Mutating a nanobody against a Marinimicrobia sorting domain protein

The target was the secretion system C-terminal sorting domain-containing protein of a Marinimicrobia bacterium.

Target sequence, possibly a single domain: MYKPATQSKPAQFTIPQTEFVTVKVYNIVGHEITTLINDELFTGNYSIKWDGRHQPSGLYFMQIESGSFSKTRKMVLIK

Starting nanobody, numbered sequentially along the chain: DVQLQESGGGSVQAGGSLTLSCTASGLVVSIYSMGWYRQAPGKERELIATIFAKGGILYKDSVQGRFIITRDNTGDNTKSTVTLQMNRLKPEDTAVYYCNTKNAVTGVNTWGQGTRVTVSS

Backbone model:
Amino acid sequence: MYKPATQSKPAQFTIPQTEFVTVKVYNIVGHEITTLINDELFTGNYSIKWDGRHQPSGLYFMQIESGSFSKTRKMVLIK
Amino acid sequence: DVQLQESGGGSVQAGGSLTLSCTASGLVVSIYSMGWYRQAPGKERELIATIFAKGGILYKDSVQGRFIITRDNTGDNTKSTVTLQMNRLKPEDTAVYYCNTKNAVTGVNTWGQGTRVTVSS
């Protein structure tokens, strides 16, 4: 049974001091689909959502990187 | 070259809703992010919500689920309107809200004049 298309739950991350942040989305074979953020962010707690409406259903990975940390979140896009 | 026109704002009691709107012209929609920052007296300006040129949506965590940002591209690649629906407003949301556009290629920002939002308890 297929479920209707839904957005993945937002990814949360914390920036402890103003620093440069990149957020990229990759497909299952490791190809970069897009860069969502490539910018300085002020200190704060953030939630990010990827609008994958134009992508086929499947498994994707969001990579969040800043100066001192790296975080990867698996996302399943179901249409 | 980028022109911003802001509307919305005002005063509301806690638990209420307000909608902010910002129309940017003189830009190429596919390379600009748009969103809002806010600044309360004595505090630094902070990002509230942004839609990036490639479709990522970033929220300050404390507004996630209460604020909804949307972008309307009606086929005119030189204009874009973003709307911030602010629900379940709290007194700590009181601030001046600034529309912002950023060229994702050059990094250049354009700022609106600011729209006051006051939430009373």
């Amino acid at each position: 049974m297929y479920k209707p298309a839904t957005q993945s739950k937002p990814a949360q991350f914390t920036i402890p001091q103003t620093e440069f942040v990149t957020v990229k989305v990759y497909n299952i074979v490791g190809h970069e689909i897009t860069t969502l953020i490539n910018d300085e962010l002020f200190t704060g707690n953030y939630s990010i959502k990827w609008d994958g409406r134009h992508q086929p259903s499947g498994l994707y990975f969001m990579q969040i990187e800043s100066g001192s940390f790296s975080k990867t979140r698996k996302m399943v896009l179901i249409k | 070259d980028v022109q911003l026109q802001e509307s919305g704002g005002g005063s509301v009691q806690a638990g209420g809703s307000l909608t902010l709107s910002c129309t940017a012209s003189g830009l190429v929609v596919s390379i600009y992010s748009m969103g809002w920052y806010r600044q309360a007296p004595g505090k630094e300006r902070e990002l509230i919500a942004t839609i990036f040129a490639k479709g990522g949506i970033l929220y300050k965590d404390s507004v996630q689920g209460r604020f909804i940002i949307t972008r309307d591209n009606t086929g005119d690649n030189t204009k874009s309107t973003v709307t911030l629906q602010m629900n379940r407003l709290k007194p700590e949301d009181t601030a001046v809200y600034y529309c912002n556009t950023k060229n994702a290629v050059t990094g250049v920002n354009t700022w609106g004049q600011g729209t006051r939002v006051t939430v009373s308890s």

All structures and binding outcomes described here were computed, not measured.

The first step introduced G55T, G56V and Y59W into CDR2 of the starting binder, the initial reference. Gly55 had grazed target Lys49 and Asp51, Gly56 had brushed target Leu36 and Lys49, and Tyr59 had shared a backbone hydrogen bond with target Ser47. With these mutations, predicted binding ended up worse. No reliable complex emerged, possibly because the glycine sites had little room for branched side chains.

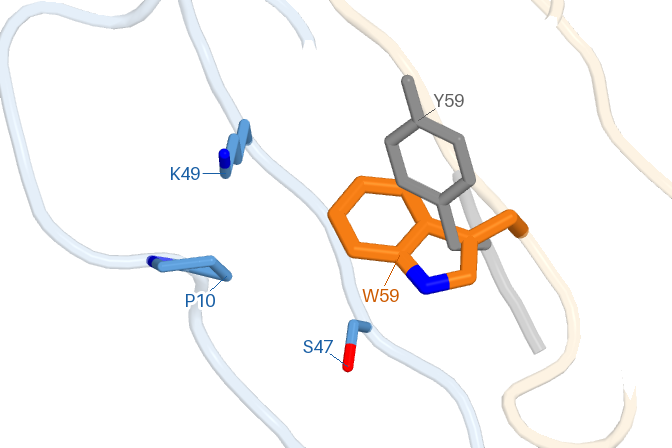
Y59W near target Pro10, Ser47 and Lys49, with the old side chain gray, the new one orange and target residues blue. Dashes in these pictures mark polar contacts in a single prediction; the text goes by what most predictions agree on, which may be fewer bonds.

The second step combined G55H, I57V and L58Y. Binder Ile57 had paired its backbone with target Lys49, while Leu58 had rested on a hydrophobic target patch of Phe13, Ile37, Leu41, Tyr46 and Ile48. This binder was expected to bind far less avidly than the reference. Its placement was uncertain, but the larger, more polar tyrosine may have suited the patch poorly.

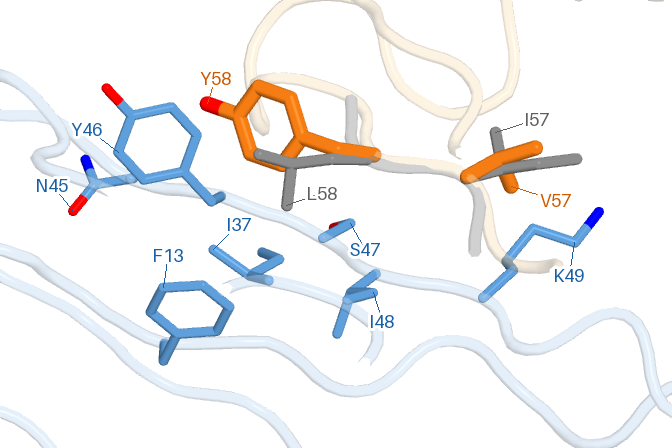
L58Y and I57V, overlaid on the reference pose, near target Phe13, Ile37, Tyr46 and Lys49.

Next came K54A, L58F and Y59F. Binder Lys54, also in CDR2, had only skimmed target Thr34 and Thr35, in contrast to the close packing of Leu58. The mutations made computed binding much weaker and left the new contacts unresolved. Since phenylalanine is hydrophobic too, shape might have mattered at position 58, although its effect was not isolated.

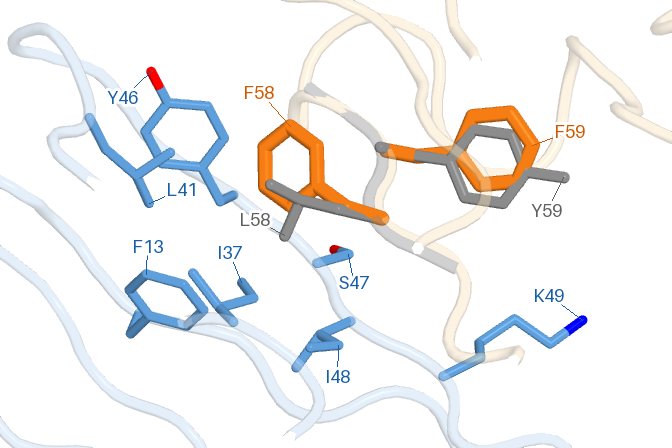
L58F and Y59F, overlaid on the reference pose, near target Phe13, Leu41, Tyr46 and Ser47.

The fourth step made F52P, L58W and K102A. Besides the patch under Leu58, this involved target Leu36 and Ile37, touched by Phe52 of CDR2, and target Asp39, salt-bridged to Lys102 of CDR3. The predicted consequence for complex formation was a large loss. No dependable arrangement was found. Alanine cannot form a salt bridge and proline restricts the backbone, so either could have added to any crowding by tryptophan.

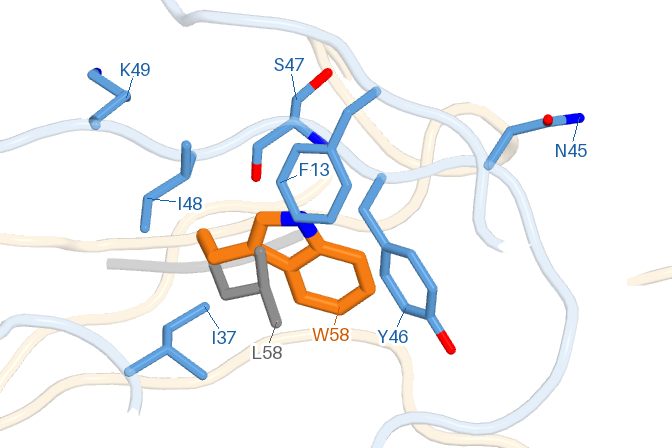
L58W, overlaid on the reference pose, near target Phe13, Ile37, Tyr46 and Ile48.

The fifth step, I57D, L58T and K102R, changed the binder residues facing target Lys49, the hydrophobic patch and Asp39, respectively. This variant was predicted to bind far worse and could not be placed with confidence. Threonine, being small and polar, would probably have covered the patch less well than leucine.

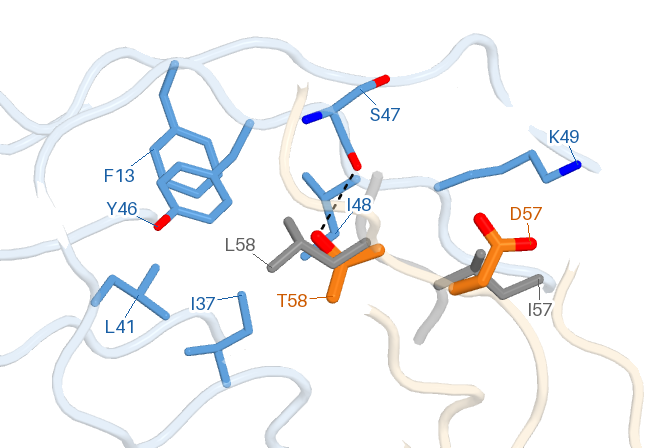
L58T and I57D beside target Phe13, Ile37, Tyr46 and Lys49.

In the sixth step, F52L, K54L and Y59Q replaced the binder's ring against target Leu36 and Ile37, its lysine near target Thr35, and its backbone partner for target Ser47. Modelled binding ended up worse. The new geometry was unclear, though leucine at position 52 may have offered less packing surface than the ring.

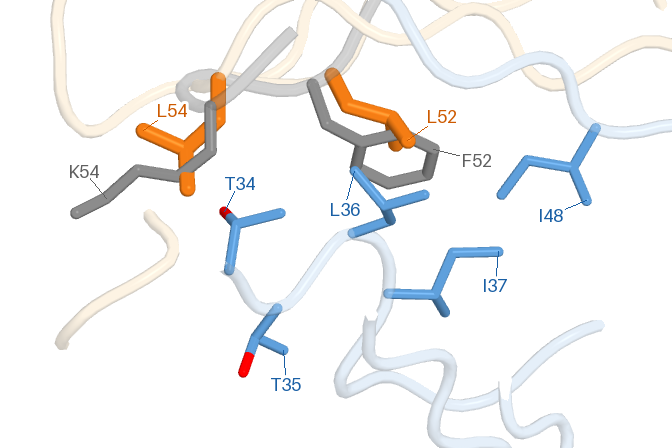
F52L and K54L beside target Thr34, Thr35, Leu36 and Ile37.

The seventh step brought G56N, Y59A and K102P to binder positions that had lain against target Leu36, Ser47 and Asp39, respectively. The resulting binder was expected to bind much less avidly than the reference. It had no well-defined position on the target. Loss of the positive charge facing Asp39 was one plausible cause, and distortion of CDR3 by proline another.

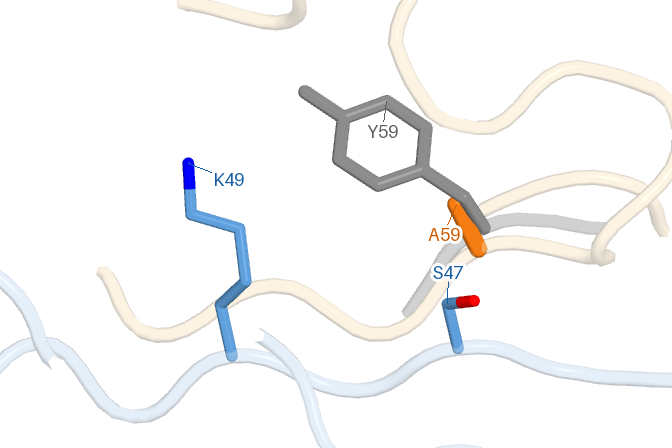
Y59A, overlaid on the reference pose, near target Ser47 and Lys49.

The eighth step joined G56M, L58Y and Y59F, in the binder stretch that had run past target Leu36, the hydrophobic patch and Ser47. Together they made predicted binding far weaker. No trustworthy contacts could be read, but added bulk at positions 56 and 58 might have held the paired backbones apart.

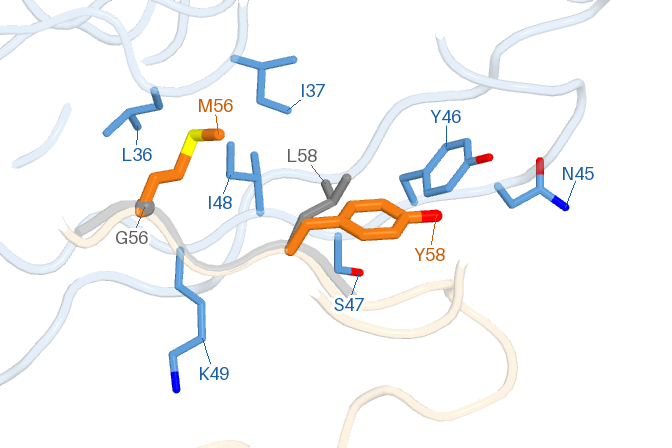
L58Y and G56M, overlaid on the reference pose, near target Leu36, Ile37, Tyr46 and Ile48.

The ninth step used K54R, L58M and Y59L, keeping a positive charge near target Thr35 and a nonpolar chain over the patch while removing the ring near target Ser47. The computed result was a large loss in binding, with no settled complex. That such moderate changes fared so poorly suggested a need for particular shapes, though the responsible mutation could not be identified.

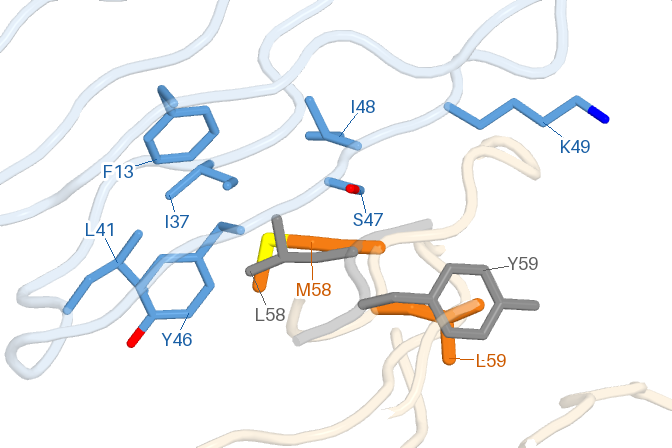
L58M and Y59L beside target Phe13, Leu41, Tyr46 and Ser47.

The tenth step introduced G55L, G56L and I57R. Both binder glycines had lightly touched target Lys49, to which Ile57 was hydrogen-bonded through the backbone. The variant was predicted to bind much worse, and its orientation remained uncertain. Glycine permits tight turns and close approach, either of which adjacent leucines could have hindered.

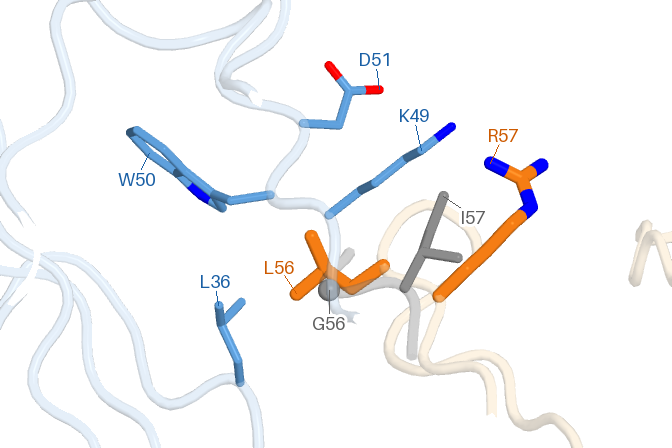
G56L and I57R beside target Leu36, Lys49, Trp50 and Asp51.

The eleventh step, still from the starting binder, made K54Q, G55S and I57P, at positions that had faced target Thr35, Asp51 and Lys49, respectively. Predicted binding ended up far worse, without a credible bound structure. Proline lacks an amide hydrogen and fits poorly in paired strands, so it may have disrupted the backbone link to Lys49.

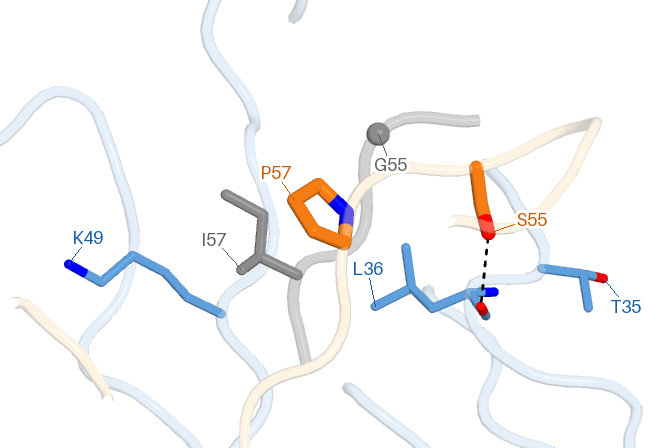
I57P and G55S beside target Thr35, Leu36 and Lys49.

The twelfth step combined F52Y, V105I and V108I. Binder Phe52 had leaned on target Leu36 and Ile37, whereas the two CDR3 valines had made no lasting target contact. This binder was expected to bind far more avidly than the reference, and it became the new reference with all three mutations.

Its Tyr52 retained target Ile37, gave up Leu36, and both packed against and hydrogen-bonded to target Asp39, which remained salt-bridged to binder Lys102. Tyrosine plausibly suited this boundary between nonpolar and charged surface, offering a ring to one side and a hydroxyl to the other. Neither isoleucine engaged the target steadily, but an indirect contribution through CDR3 could not be excluded.

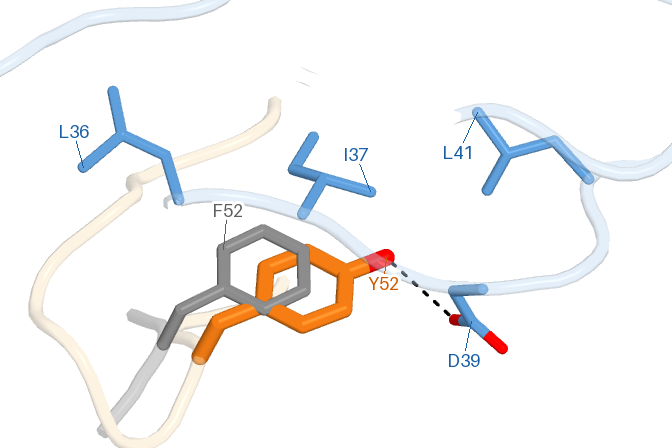
F52Y beside target Leu36, Ile37, Asp39 and Leu41.

The thirteenth step applied Y52T, I57Y and K102M to this reference. Binder Tyr52 and Lys102 had both held target Asp39, and Ile57 had paired with target Lys49. The mutations made modelled binding much weaker. No reliable complex was obtained, but threonine was probably too short to stand in for tyrosine, and methionine had no charge to offer the aspartate.

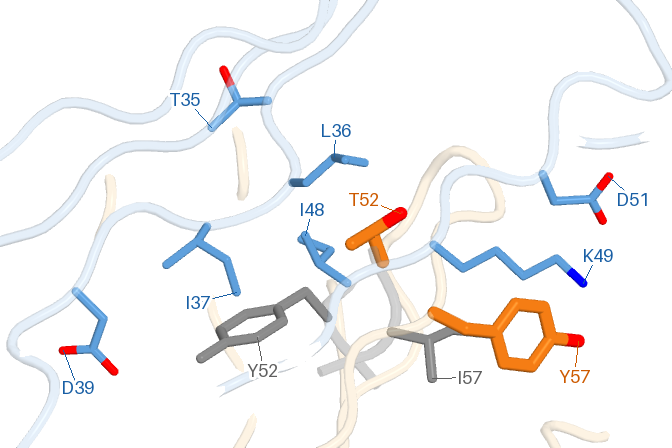
I57Y and Y52T beside target Ile37, Asp39, Ile48 and Lys49.

The fourteenth step tried Y52W, K54Q and Y59N. Binder Tyr52 had spanned target Ile37 and Asp39, Lys54 had skimmed target Thr34 through Leu36, and Tyr59 had paired with target Ser47. The predicted effect on complex formation was a large loss. The contacts were undefined, although tryptophan may have been too broad for the tyrosine site.

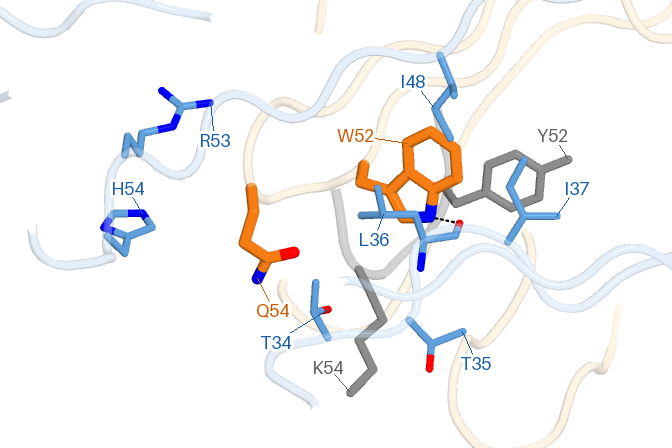
Y52W and K54Q beside target Thr34, Thr35, Leu36 and Ile37.

In the fifteenth step, Y52R, L58I and Y59W altered the binder residues meeting target Asp39, the hydrophobic patch and Ser47. This variant was predicted to bind far worse and found no convincing placement. Arginine could in principle pair with the aspartate, but losing the ring at position 52 or moving the side-chain branch at 58 may have spoiled the packing.

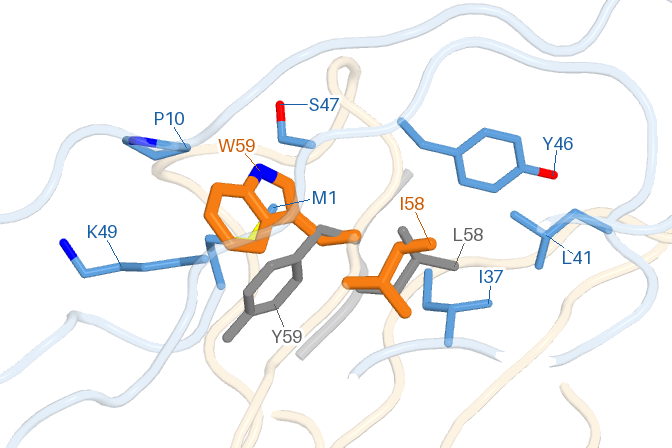
L58I and Y59W beside target Pro10, Ile37, Tyr46 and Ser47.

The sixteenth step made K54S, I57L and K102R, where the binder had a glancing contact with target Thr34 through Leu36, a backbone bond to target Lys49 and the salt bridge to target Asp39. Computed binding ended up worse, so the reference stood.

Binder Ser54 hydrogen-bonded to the backbone of target Thr35 and Leu36 and lay against Leu36. Leu57 kept the backbone bond and added packing against Lys49. Arg102 preserved the salt bridge and pressed against Asp39, while binder Tyr52 lost its own packing there. Arginine may have crowded the tyrosine, but the contacts, mostly gains, did not clearly explain the decline.

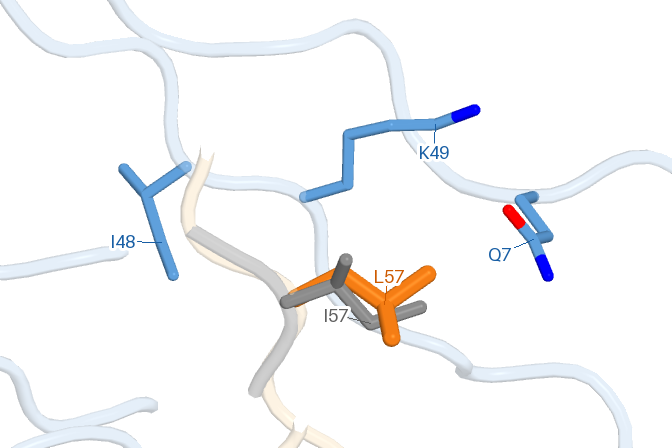
I57L beside target Gln7, Ile48 and Lys49.

The seventeenth step combined Y52W, G55R and L58Q. Binder Gly55 had grazed target Leu36, Lys49 and Asp51, and both Tyr52 and Leu58 had touched target Ile37. This binder was expected to bind much less avidly than the reference. Its bound structure was uncertain, but burying glutamine's polar amide in the hydrophobic patch would probably have been costly.

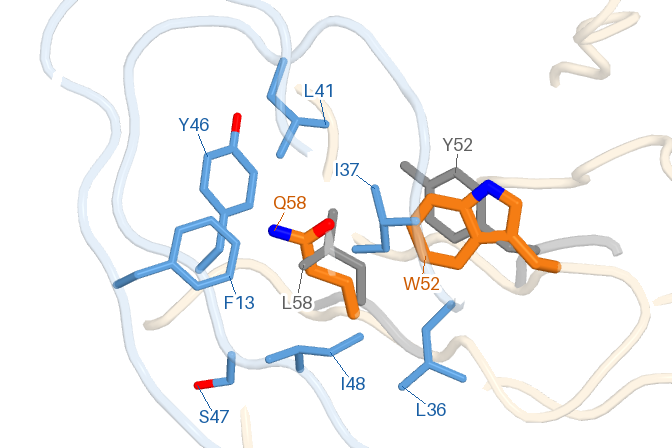
L58Q and Y52W, overlaid on the reference pose, near target Phe13, Leu36, Ile37 and Tyr46.

The eighteenth step, Y52L, L58R and K102R, replaced both binder partners of target Asp39 along with the leucine on the patch. It made predicted binding far weaker and gave no dependable interface. A charge on nonpolar surface and the missing ring at position 52 were both likely liabilities.

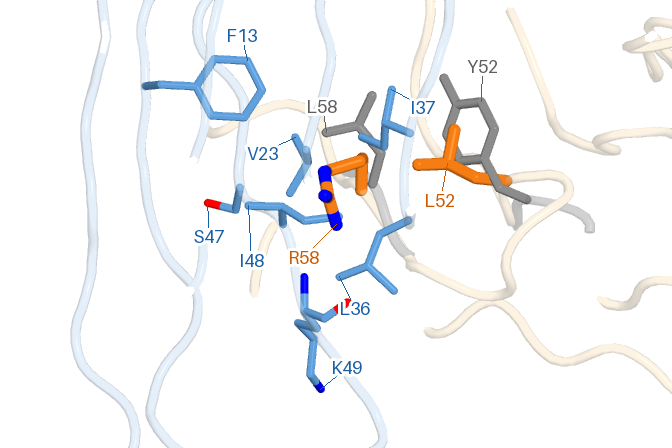
L58R and Y52L, overlaid on the reference pose, near target Phe13, Leu36, Ile37 and Ile48.

The nineteenth step introduced V29A, G56A and I105V. Binder Gly56 had only brushed target Leu36, Ile48 and Lys49, and neither Val29 in CDR1 nor Ile105 in CDR3 had touched the target consistently. The variant was predicted to bind better and became the reference.

Its Ala56 nestled against target Leu36, Ile37 and Ile48, while Ala29 and Val105 made no steady contact. Binder Tyr32 gained a hydrogen bond to the backbone of target Asn38 and packing against Asp39, and binder Lys54 settled onto target Leu36. In exchange, Tyr52 lost its hydrogen bond and packing with target Asp39, and Leu58 left target Ile37. A methyl group may have filled a hollow too small for the valine, asparagine, methionine and leucine tried earlier, although no step isolated position 56.

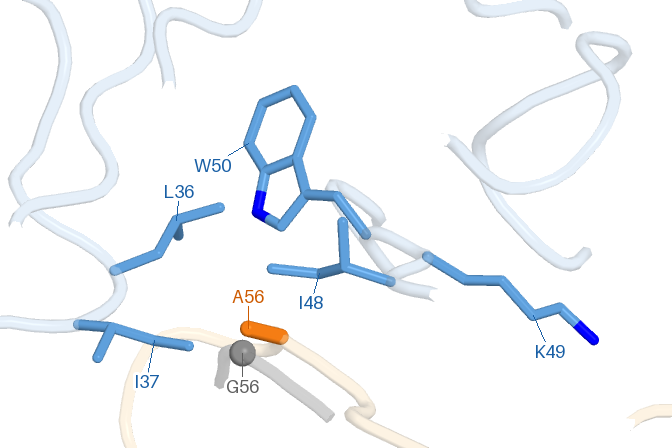
G56A beside target Leu36, Ile37, Ile48, Lys49 and Trp50.

This design was the best overall, with far better predicted binding than the start. It carried V29A, F52Y, G56A and V108I, position 105 having returned to valine.

Final sequence: DVQLQESGGGSVQAGGSLTLSCTASGLVASIYSMGWYRQAPGKERELIATIYAKGAILYKDSVQGRFIITRDNTGDNTKSTVTLQMNRLKPEDTAVYYCNTKNAVTGINTWGQGTRVTVSS

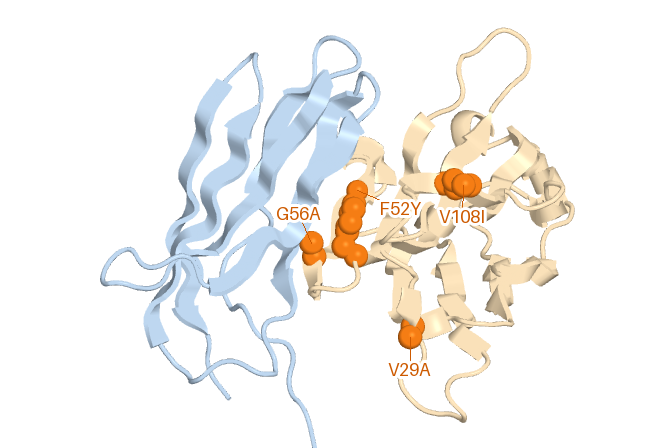
The whole final complex, with the target pale blue, the binder pale orange and side chains that differ from the start as orange spheres.

The predictions favored a binder whose CDR2 ran alongside a target strand, with backbone hydrogen bonds from Gly55, Ile57 and Tyr59 to target Asp51, Lys49 and Ser47. They favored leucine at 58 on the hydrophobic patch, a small alanine at 56, tyrosine at 52 against target Ile37, and lysine at 102 opposite target Asp39, supported by binder Tyr32. The unmutated framework also carried part of the interface: Asp61 hydrogen-bonded to target Gln12, Asn45 and Ser47, while binder Tyr37, Leu47 and Gln64 rested on target Phe42, Tyr46 and Pro10, respectively.

The predictions disfavored every variant that replaced binder Lys54, Gly55, Ile57, Leu58, Tyr59 or Lys102, though always in combination with other mutations. The likeliest things to avoid were altered shape or polarity at 58, anything larger than alanine at 56, proline in the paired strand, and loss of the positive charge facing target Asp39.